Side-chain changes in a minibinder designed against a Nitrosocosmicus GIY-YIG nuclease family protein

A tyrosine near the target's N terminus marked the binding site, on a strand that paired with a strand of the 67-residue binder. Two binder helices covered the surface around it. The target was a GIY-YIG nuclease family protein from Nitrosocosmicus, possibly a single domain of it. All structures and binding effects were model predictions, and experiments might show otherwise.

Target sequence: MAYKIILSSGKEIYLGLEKSVDRITIQNTLPLPPDIKIIYELSPNKSKFLNELKVHLMQMEVSTEIYPSFEKLESINLANFIYFDGFSRNKLIHEIHKLADATDLVFIMWKKFTESHLPSDGQKS

Starting binder sequence: QEVELTYLGNPDDDVDDADDAGIPEGSPYRLFLRFQRRSRRAKHSVKISLAEAVDILYDRIIAYRNQ

This is the structural model for those sequences.
Amino acid sequence: MAYKIILSSGKEIYLGLEKSVDRITIQNTLPLPPDIKIIYELSPNKSKFLNELKVHLMQMEVSTEIYPSFEKLESINLANFIYFDGFSRNKLIHEIHKLADATDLVFIMWKKFTESHLPSDGQKS
Amino acid sequence: QEVELTYLGNPDDDVDDADDAGIPEGSPYRLFLRFQRRSRRAKHSVKISLAEAVDILYDRIIAYRNQ
């Protein structure tokens, strides 16, 4: 079974349960905006950025996948698993909010990453 | 807090048609690609509170697991 949840912020969260796997998957996929994608592809700091992002998300207990590849990054998938031995209504609410917060973290880190690559034509004053 | 809740069906029904080469079977992203395809066809959604959406999701999850 699967559901899509669109939060009031516009964030899209996907929830699924497969019969073959006794766990709930909750996830949000974030496409890179075209301008950020170009900056990333030209950056010498790809590995530093992704490693920092993954460390922060791991501390939030959120898994990260990248697509299609490290070199051609087009989207970042944020995911977590909910196992039934700890499942409750409150766990589900907390996991939804956690993914929303993790999404905000990714946007903050994207903004910082792009700002660190701005050329010297940035404004003084 | 209002959310929009949309039922996407059973992604297990897409196993033969929805396998994307090179993505591991247990990967959340592989499951997301099935969700995205189904989301484009979804006709019915409801605007409800987050609390109500969580109640629906909880009941549906328990029912699906127990079938």
């Amino acid at each position: 079974m699967a559901y899509k949840i669109i939060l009031s912020s516009g964030k899209e969260i996907y929830l699924g349960l497969e019969k073959s796997v006794d766990r709930i998957t909750i996830q949000n996929t974030l496409p890179l905006p075209p301008d950020i994608k170009i900056i990333y592809e030209l950056s010498p700091n790809k590995s530093k950025f992704l490693n920092e992002l993954k460390v922060h998300l791991m501390q939030m207990e959120v898994s990260t996948e990248i697509y299609p590849s490290f070199e051609k990054l087009e989207s970042i998938n944020l995911a977590n698993f909910i196992y039934f031995d700890g499942f409750s209504r409150n766990k589900l609410i907390h996991e939804i909010h956690k993914l929303a917060d993790a999404t905000d973290l990714v946007f903050i880190m994207w903004k910082k990453f792009t700002e660190s690559h701005l050329p010297s034509d940035g404004q003084k004053s | 807090q209002e959310v929009e809740l949309t039922y996407l069906g059973n992604p297990d029904d897409d196993v033969d048609d929805a396998d994307d080469a090179g993505i591991p079977e247990g990967s959340p992203y592989r499951l997301f690609l099935r969700f995205q395809r189904r989301s484009r066809r979804a006709k019915h959604s409801v605007k409800i509170s987050l609390a109500e959406a969580v109640d629906i999701l909880y009941d549906r999850i328990i029912a699906y697991r127990n079938q």

Each trial mutated the parent sequence, meaning the best binder found up to that point.

Trial 1 introduced V3A/L8H/P11T/R60F, which in terms of predicted binding was a large step backward. On the binder strand, Leu8 had formed a backbone hydrogen bond with target Ala2 and rested against target Tyr3, Lys4 and Tyr14, whereas histidine only grazed Ala2. Binder Ala3 and Thr11 kept little or no contact, and Phe60 could not replace the arginine's hydrogen bond to target Tyr3. The losses were too widespread to assign to one mutation.

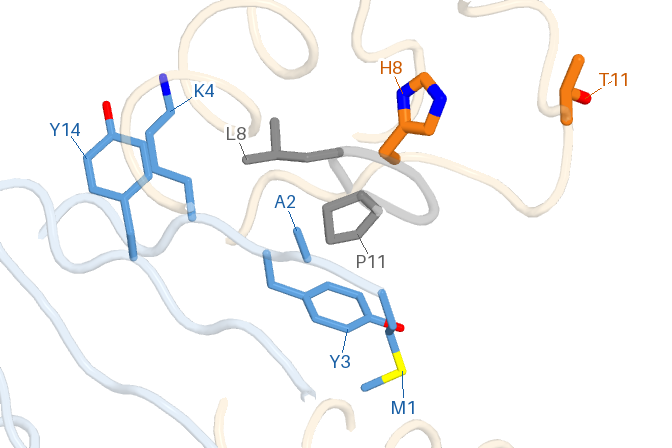
L8H and P11T near target Met1, Ala2, Tyr3, Lys4 and Tyr14, with old side chains gray, new ones orange and target residues blue. These views use one predicted model apiece and draw its polar contacts as dashes; the discussion ignores those that don't recur across predictions.

For T6I/Y7L/L31A/F32A, in trial 2, the predicted binding outlook was negative. Both strand mutations preserved the existing contacts. In the first helix, however, the alanines gave up nearly all packing against target Glu18 and Thr25 (position 31) and Tyr14 and Thr29 (position 32), the more likely source of the decline.

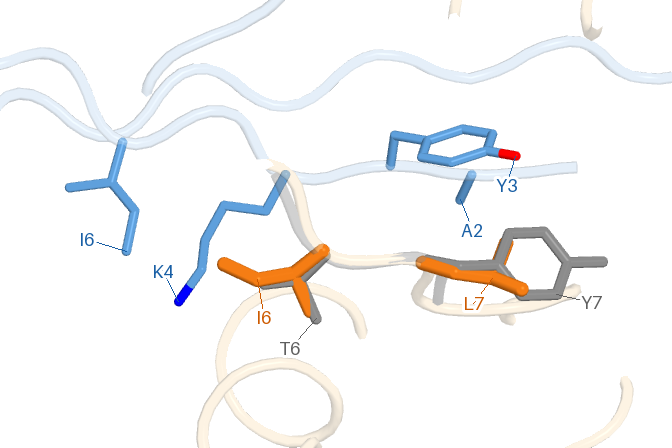
T6I and Y7L beside target Ala2, Tyr3, Lys4 and Ile6.

With Y29L/F32Q/S39A/Y64F, in trial 3, affinity was predicted to rise. Binder Leu29 kept the tyrosine's contacts and added packing against target Glu65. Binder Gln32 stayed on target Tyr14, reached Gln27 and Asn77, and hydrogen-bonded to Thr29, suggesting that an amide suited this polar patch. Binder Phe64 gained a backbone hydrogen bond to target Lys19, while Ala39 lost the serine's bond to target Lys4. No single mutation could be credited, and all four entered the parent sequence.

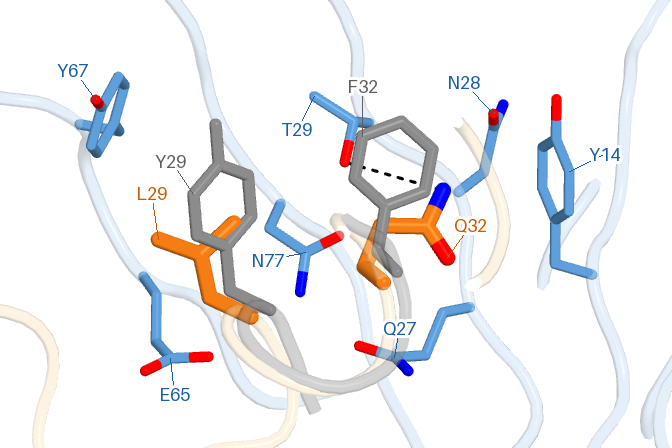
Y29L and F32Q among target Tyr14, Gln27, Thr29, Glu65, Tyr67 and Asn77.

In trial 4, P28K/L29M/Y58L/Q67D was a step backward for predicted binding. At the start of the first helix, Lys28 added a hydrogen bond to target Ser63, but Met29 no longer packed against target Glu65, and binder Ser27 lost its bond to that residue. In the second helix, Leu58 exchanged target Ser88 for Leu92. These mixed changes did not clearly explain the result.

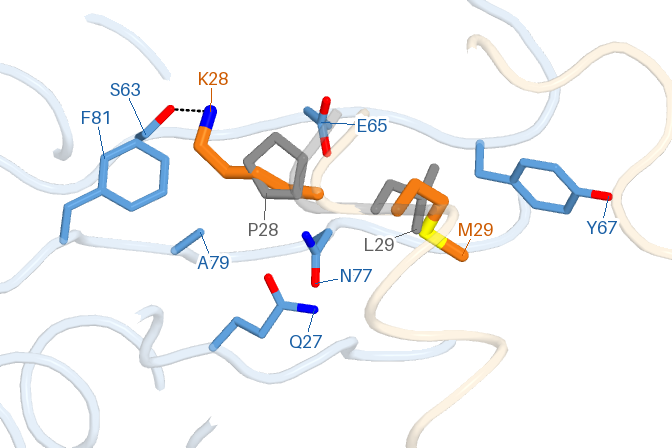
P28K and L29M near target Gln27, Ser63, Glu65, Tyr67, Ala79 and Phe81.

The computed outlook for V15A/L29Y/Q32F/F64Y, in trial 5, was unfavorable. Restoring the three original aromatic residues removed the packing against target Glu65, the contacts with Gln27 and Asn77 from position 32, and the hydrogen bonds to Thr29 and Lys19. Binder position 15 made no lasting contact in either form, so the result supported the value of Leu29, Gln32 and Phe64 as a group.

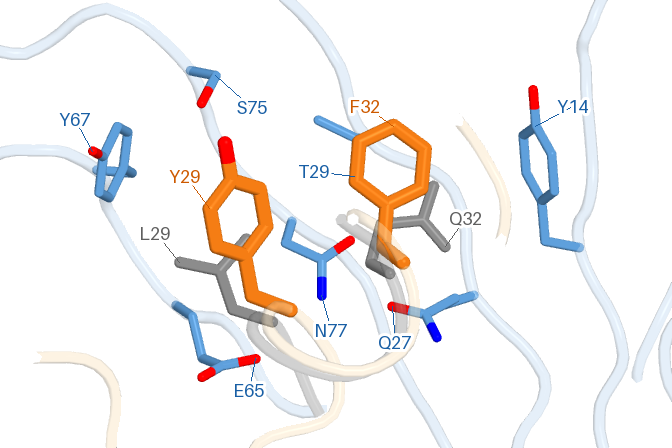
L29Y and Q32F beside target Tyr14, Gln27, Thr29, Glu65, Tyr67 and Asn77.

When the binder carried V3F/G9F/I61L/Q67D, in trial 6, its predicted affinity fell sharply. Gly9, at the end of the binder strand, had formed a backbone hydrogen bond with target Ala2, which phenylalanine hardly reached. Contacts from the following loop also diminished, suggesting little room for a ring there. Binder Leu61 traded target Phe84 for Leu17, while positions 3 and 67 kept their partners.

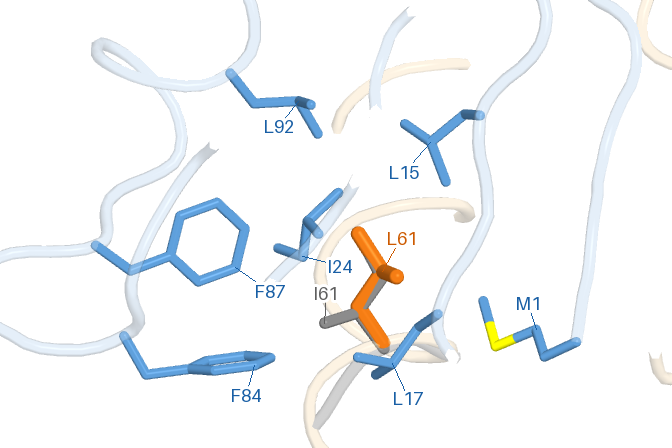
I61L among target Met1, Leu15, Leu17, Ile24, Phe84 and Phe87.

Trial 7 tested L31M alone, and predicted binding was poorer than for the parent sequence. In the first helix, leucine had packed against target Glu18 and Thr25, but methionine retained only Glu18. The branched side chain probably fitted this spot better than a longer, flexible one.

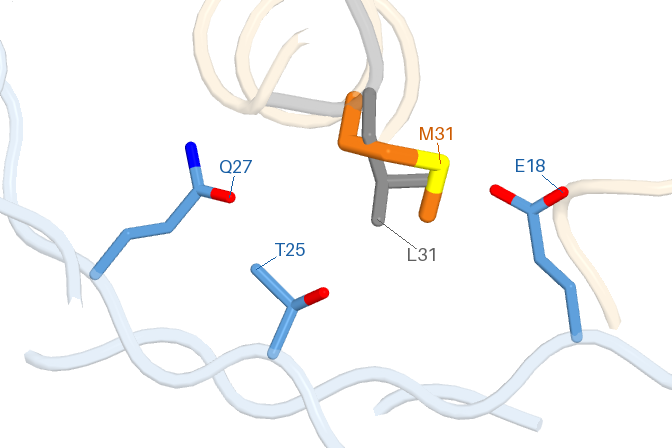
L31M near target Glu18, Thr25 and Gln27.

For L29Y/F35W/L57I/D59Y, in trial 8, the predicted outlook was neutral. The larger Trp35 extended the first helix's packing to target Thr25 and Gln27. Binder Tyr59 replaced a salt bridge to target Arg89 with a hydrogen bond and packing, and Ile57 exchanged target Leu92 for Leu15. Binder Gly9 and Pro11 lost their contacts with the target's N terminus, perhaps offsetting any gains. The parent sequence was retained.

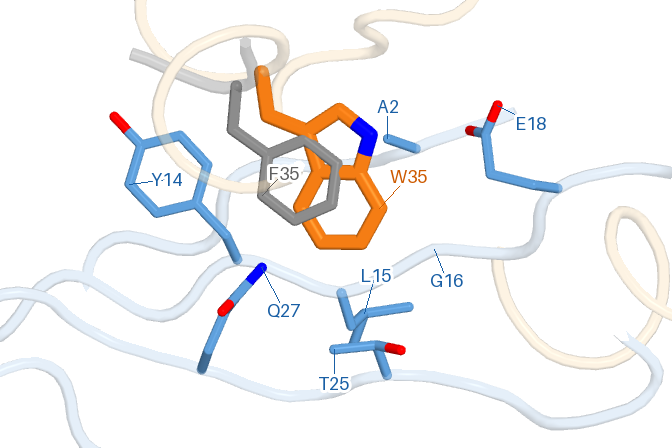
F35W beside target Ala2, Tyr14, Leu15, Gly16, Thr25 and Gln27.

With Y7V/D12R/F35L/I61M, in trial 9, affinity was expected to hold steady. In the binder loop, Arg12 removed a like-charge pairing with target Glu18 but formed no salt bridge and lost the hydrogen bond to the target's Lys19 backbone. Binder Leu35 covered only target Ala2 and Tyr14, and Met61 gave up target Phe84 and Phe87 while gaining Leu17. Charge relief may have balanced the reduced packing, and nothing was carried forward.

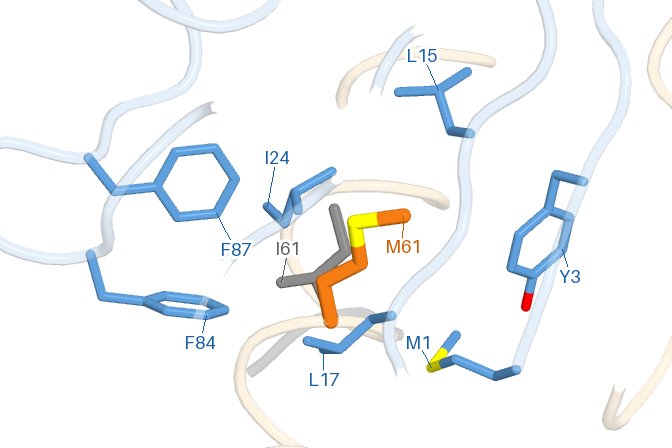
I61M among target Met1, Leu15, Leu17, Ile24, Phe84 and Phe87.

In terms of predicted binding, F35M, in trial 10, was an improvement. Methionine kept the ring's contacts with target Ala2, Tyr14 and Leu15 and exchanged Gly16 for Gln27. Binder Leu31 now reached target Gly16 and binder Gln36 met target Tyr14, although binder Gln32 lost its hydrogen bond to target Thr29. A flexible hydrophobic side chain may have let the helix settle more favorably against the target strands. F35M joined the parent sequence.

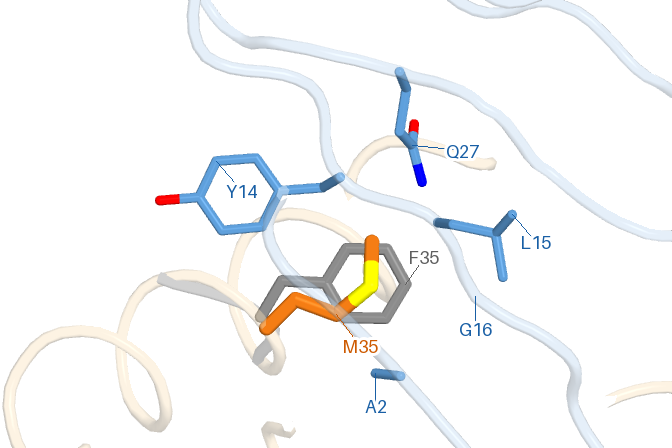
F35M against target Ala2, Tyr14, Leu15, Gly16 and Gln27.

The modelled outlook for E4S, in trial 11, was neutral. Serine kept both the backbone hydrogen bond and the packing with target Ile6. Strand pairing here apparently depended little on the side chain, and Glu4 was retained.

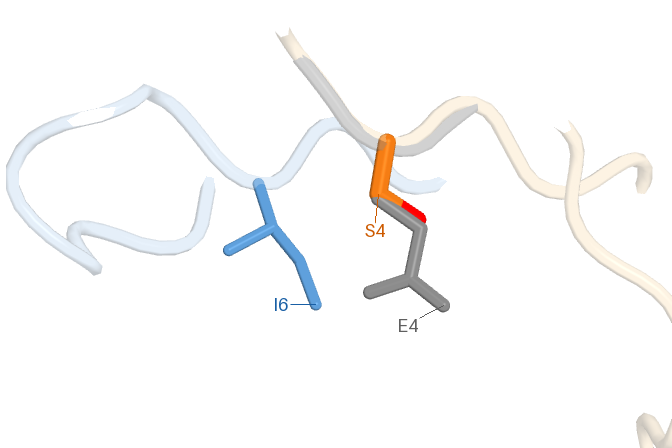
E4S beside target Ile6.

With Q1L/L57F/I61W/F64Y, in trial 12, affinity was predicted to fall. In the second helix, Phe57 lost target Ile5 but reached Met1 and Ile24. Binder Trp61 gained a hydrogen bond to target Asp22 but left Leu15 and Leu92, and Tyr64 again lacked the backbone bond to target Lys19. Binder position 1 stayed clear of the interface. The larger rings may have fitted the hydrophobic patch poorly despite their new contacts.

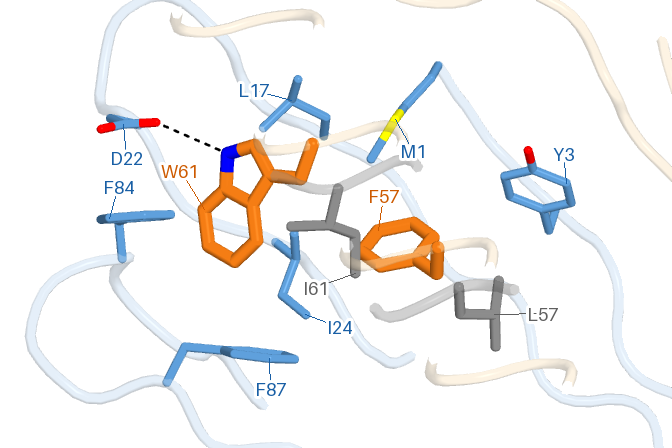
I61W and L57F among target Met1, Tyr3, Asp22, Ile24, Phe84 and Phe87.

In trial 13, Q67E was neither a gain nor a loss in predicted binding. The binder's C-terminal residue lost its backbone hydrogen bond to target Lys19, and the added negative charge produced no salt bridge with that lysine. Gln67 was kept.

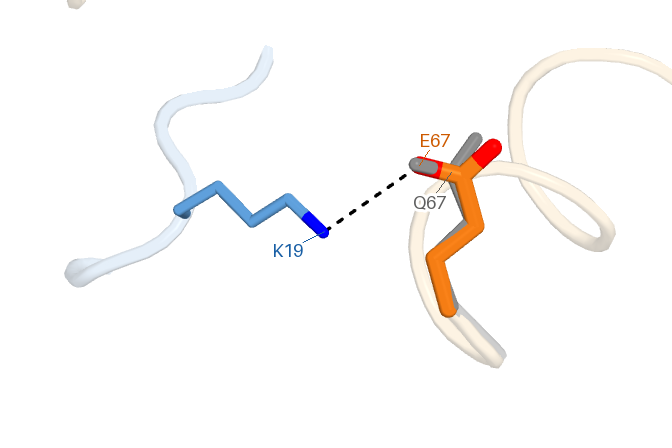
Q67E near target Lys19.

The predicted outlook for I23F/Q36I/L57D/I61Y, in trial 14, was negative. Binder Asp57 kept target Tyr3 but lost Ile5 and Leu15, and a charge beside these nonpolar residues was probably costly. Binder Tyr61, like tryptophan before it, lost target Leu15 and Leu92. Binder Phe23 and Ile36 preserved their existing contacts, making the second helix the likelier cause.

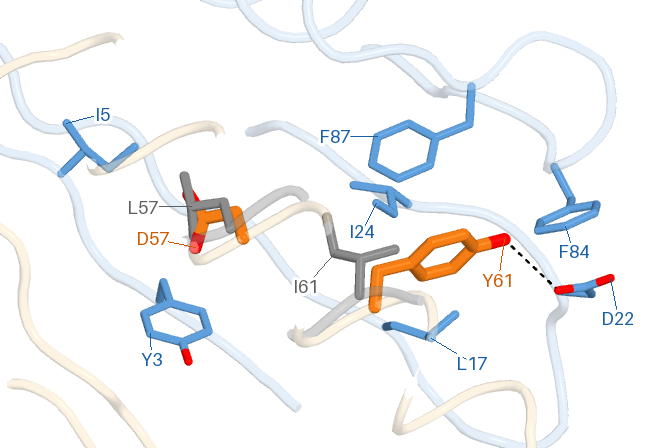
I61Y and L57D near target Tyr3, Ile5, Leu17, Ile24, Phe84 and Phe87.

With Q67G, in trial 15, computed affinity held steady. Glycine also lost the bond to target Lys19, again suggesting that the binder's terminal residue contributed little. The parent sequence was unchanged.

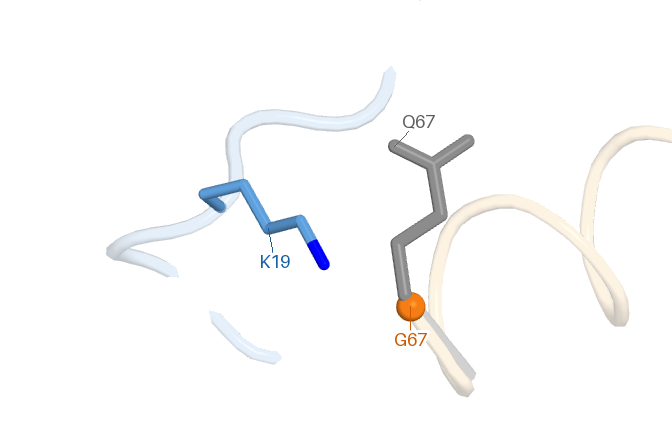
Q67G near target Lys19.

Trial 16 tested L8K, which was a large step backward in predicted binding. Lysine kept none of the leucine's contacts with target Ala2, Tyr3, Lys4 or Tyr14, and binder Gly9 and Pro11 also came away from the target. Together with the histidine of trial 1, this suggested that a hydrophobic residue anchored this end of the strand. Repulsion from target Lys4 may have added to the penalty.

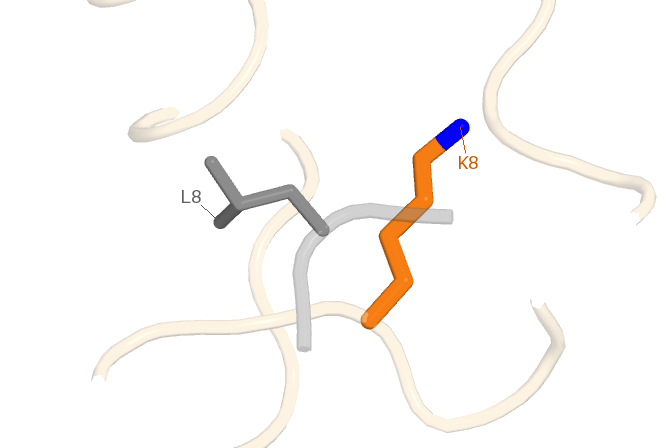
L8K, with the parent binder superposed on the new pose and no target residue near enough to be drawn.

The best design overall came from trial 10 and carried Y29L/F32Q/F35M/S39A/Y64F. Its interface was modelled with confidence, and its predicted binding was far better than that of the starting binder.

Final binder sequence: QEVELTYLGNPDDDVDDADDAGIPEGSPLRLQLRMQRRARRAKHSVKISLAEAVDILYDRIIAFRNQ

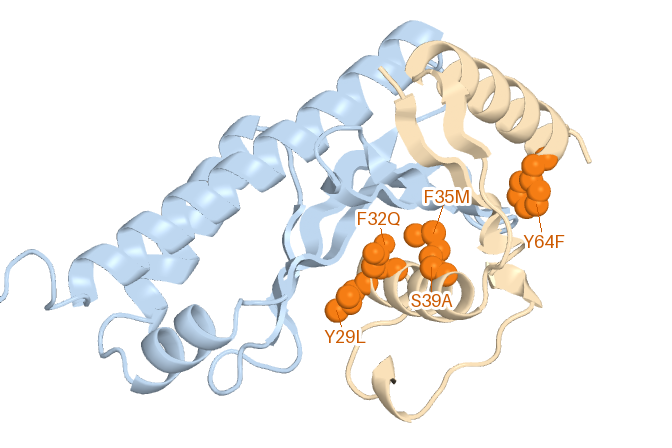
The final complex, with the target pale blue, the binder pale orange and side chains that differ from the start shown as orange spheres.

The predictions favored a binder strand paired with target Ala2, Lys4 and Ile6, with leucine at position 8 and, less certainly, glycine at position 9. In the first helix they favored Leu31 against target Gly16 and Glu18 and flexible Met35 against target Ala2, Tyr14 and Leu15, both supported by single mutations. Binder Leu29 near target Glu65, polar Gln32 near target Gln27 and Asn77, and Phe64 near target Lys19 were favored as a group.

In the second helix, the favored design placed aliphatic Leu57 and Ile61 on the hydrophobic patch that included target Ile5, Leu15, Ile24 and Phe87, with acidic residues near target Arg89 and Arg60 bonded to target Tyr3. Binder positions 4 and 67 tolerated substitution. The clearest changes to avoid were lysine at position 8 and methionine at 31. Combined mutations also argued against histidine at 8, a ring at 9, alanines at 31 and 32, a charge at 57 and large aromatics at 57 and 61.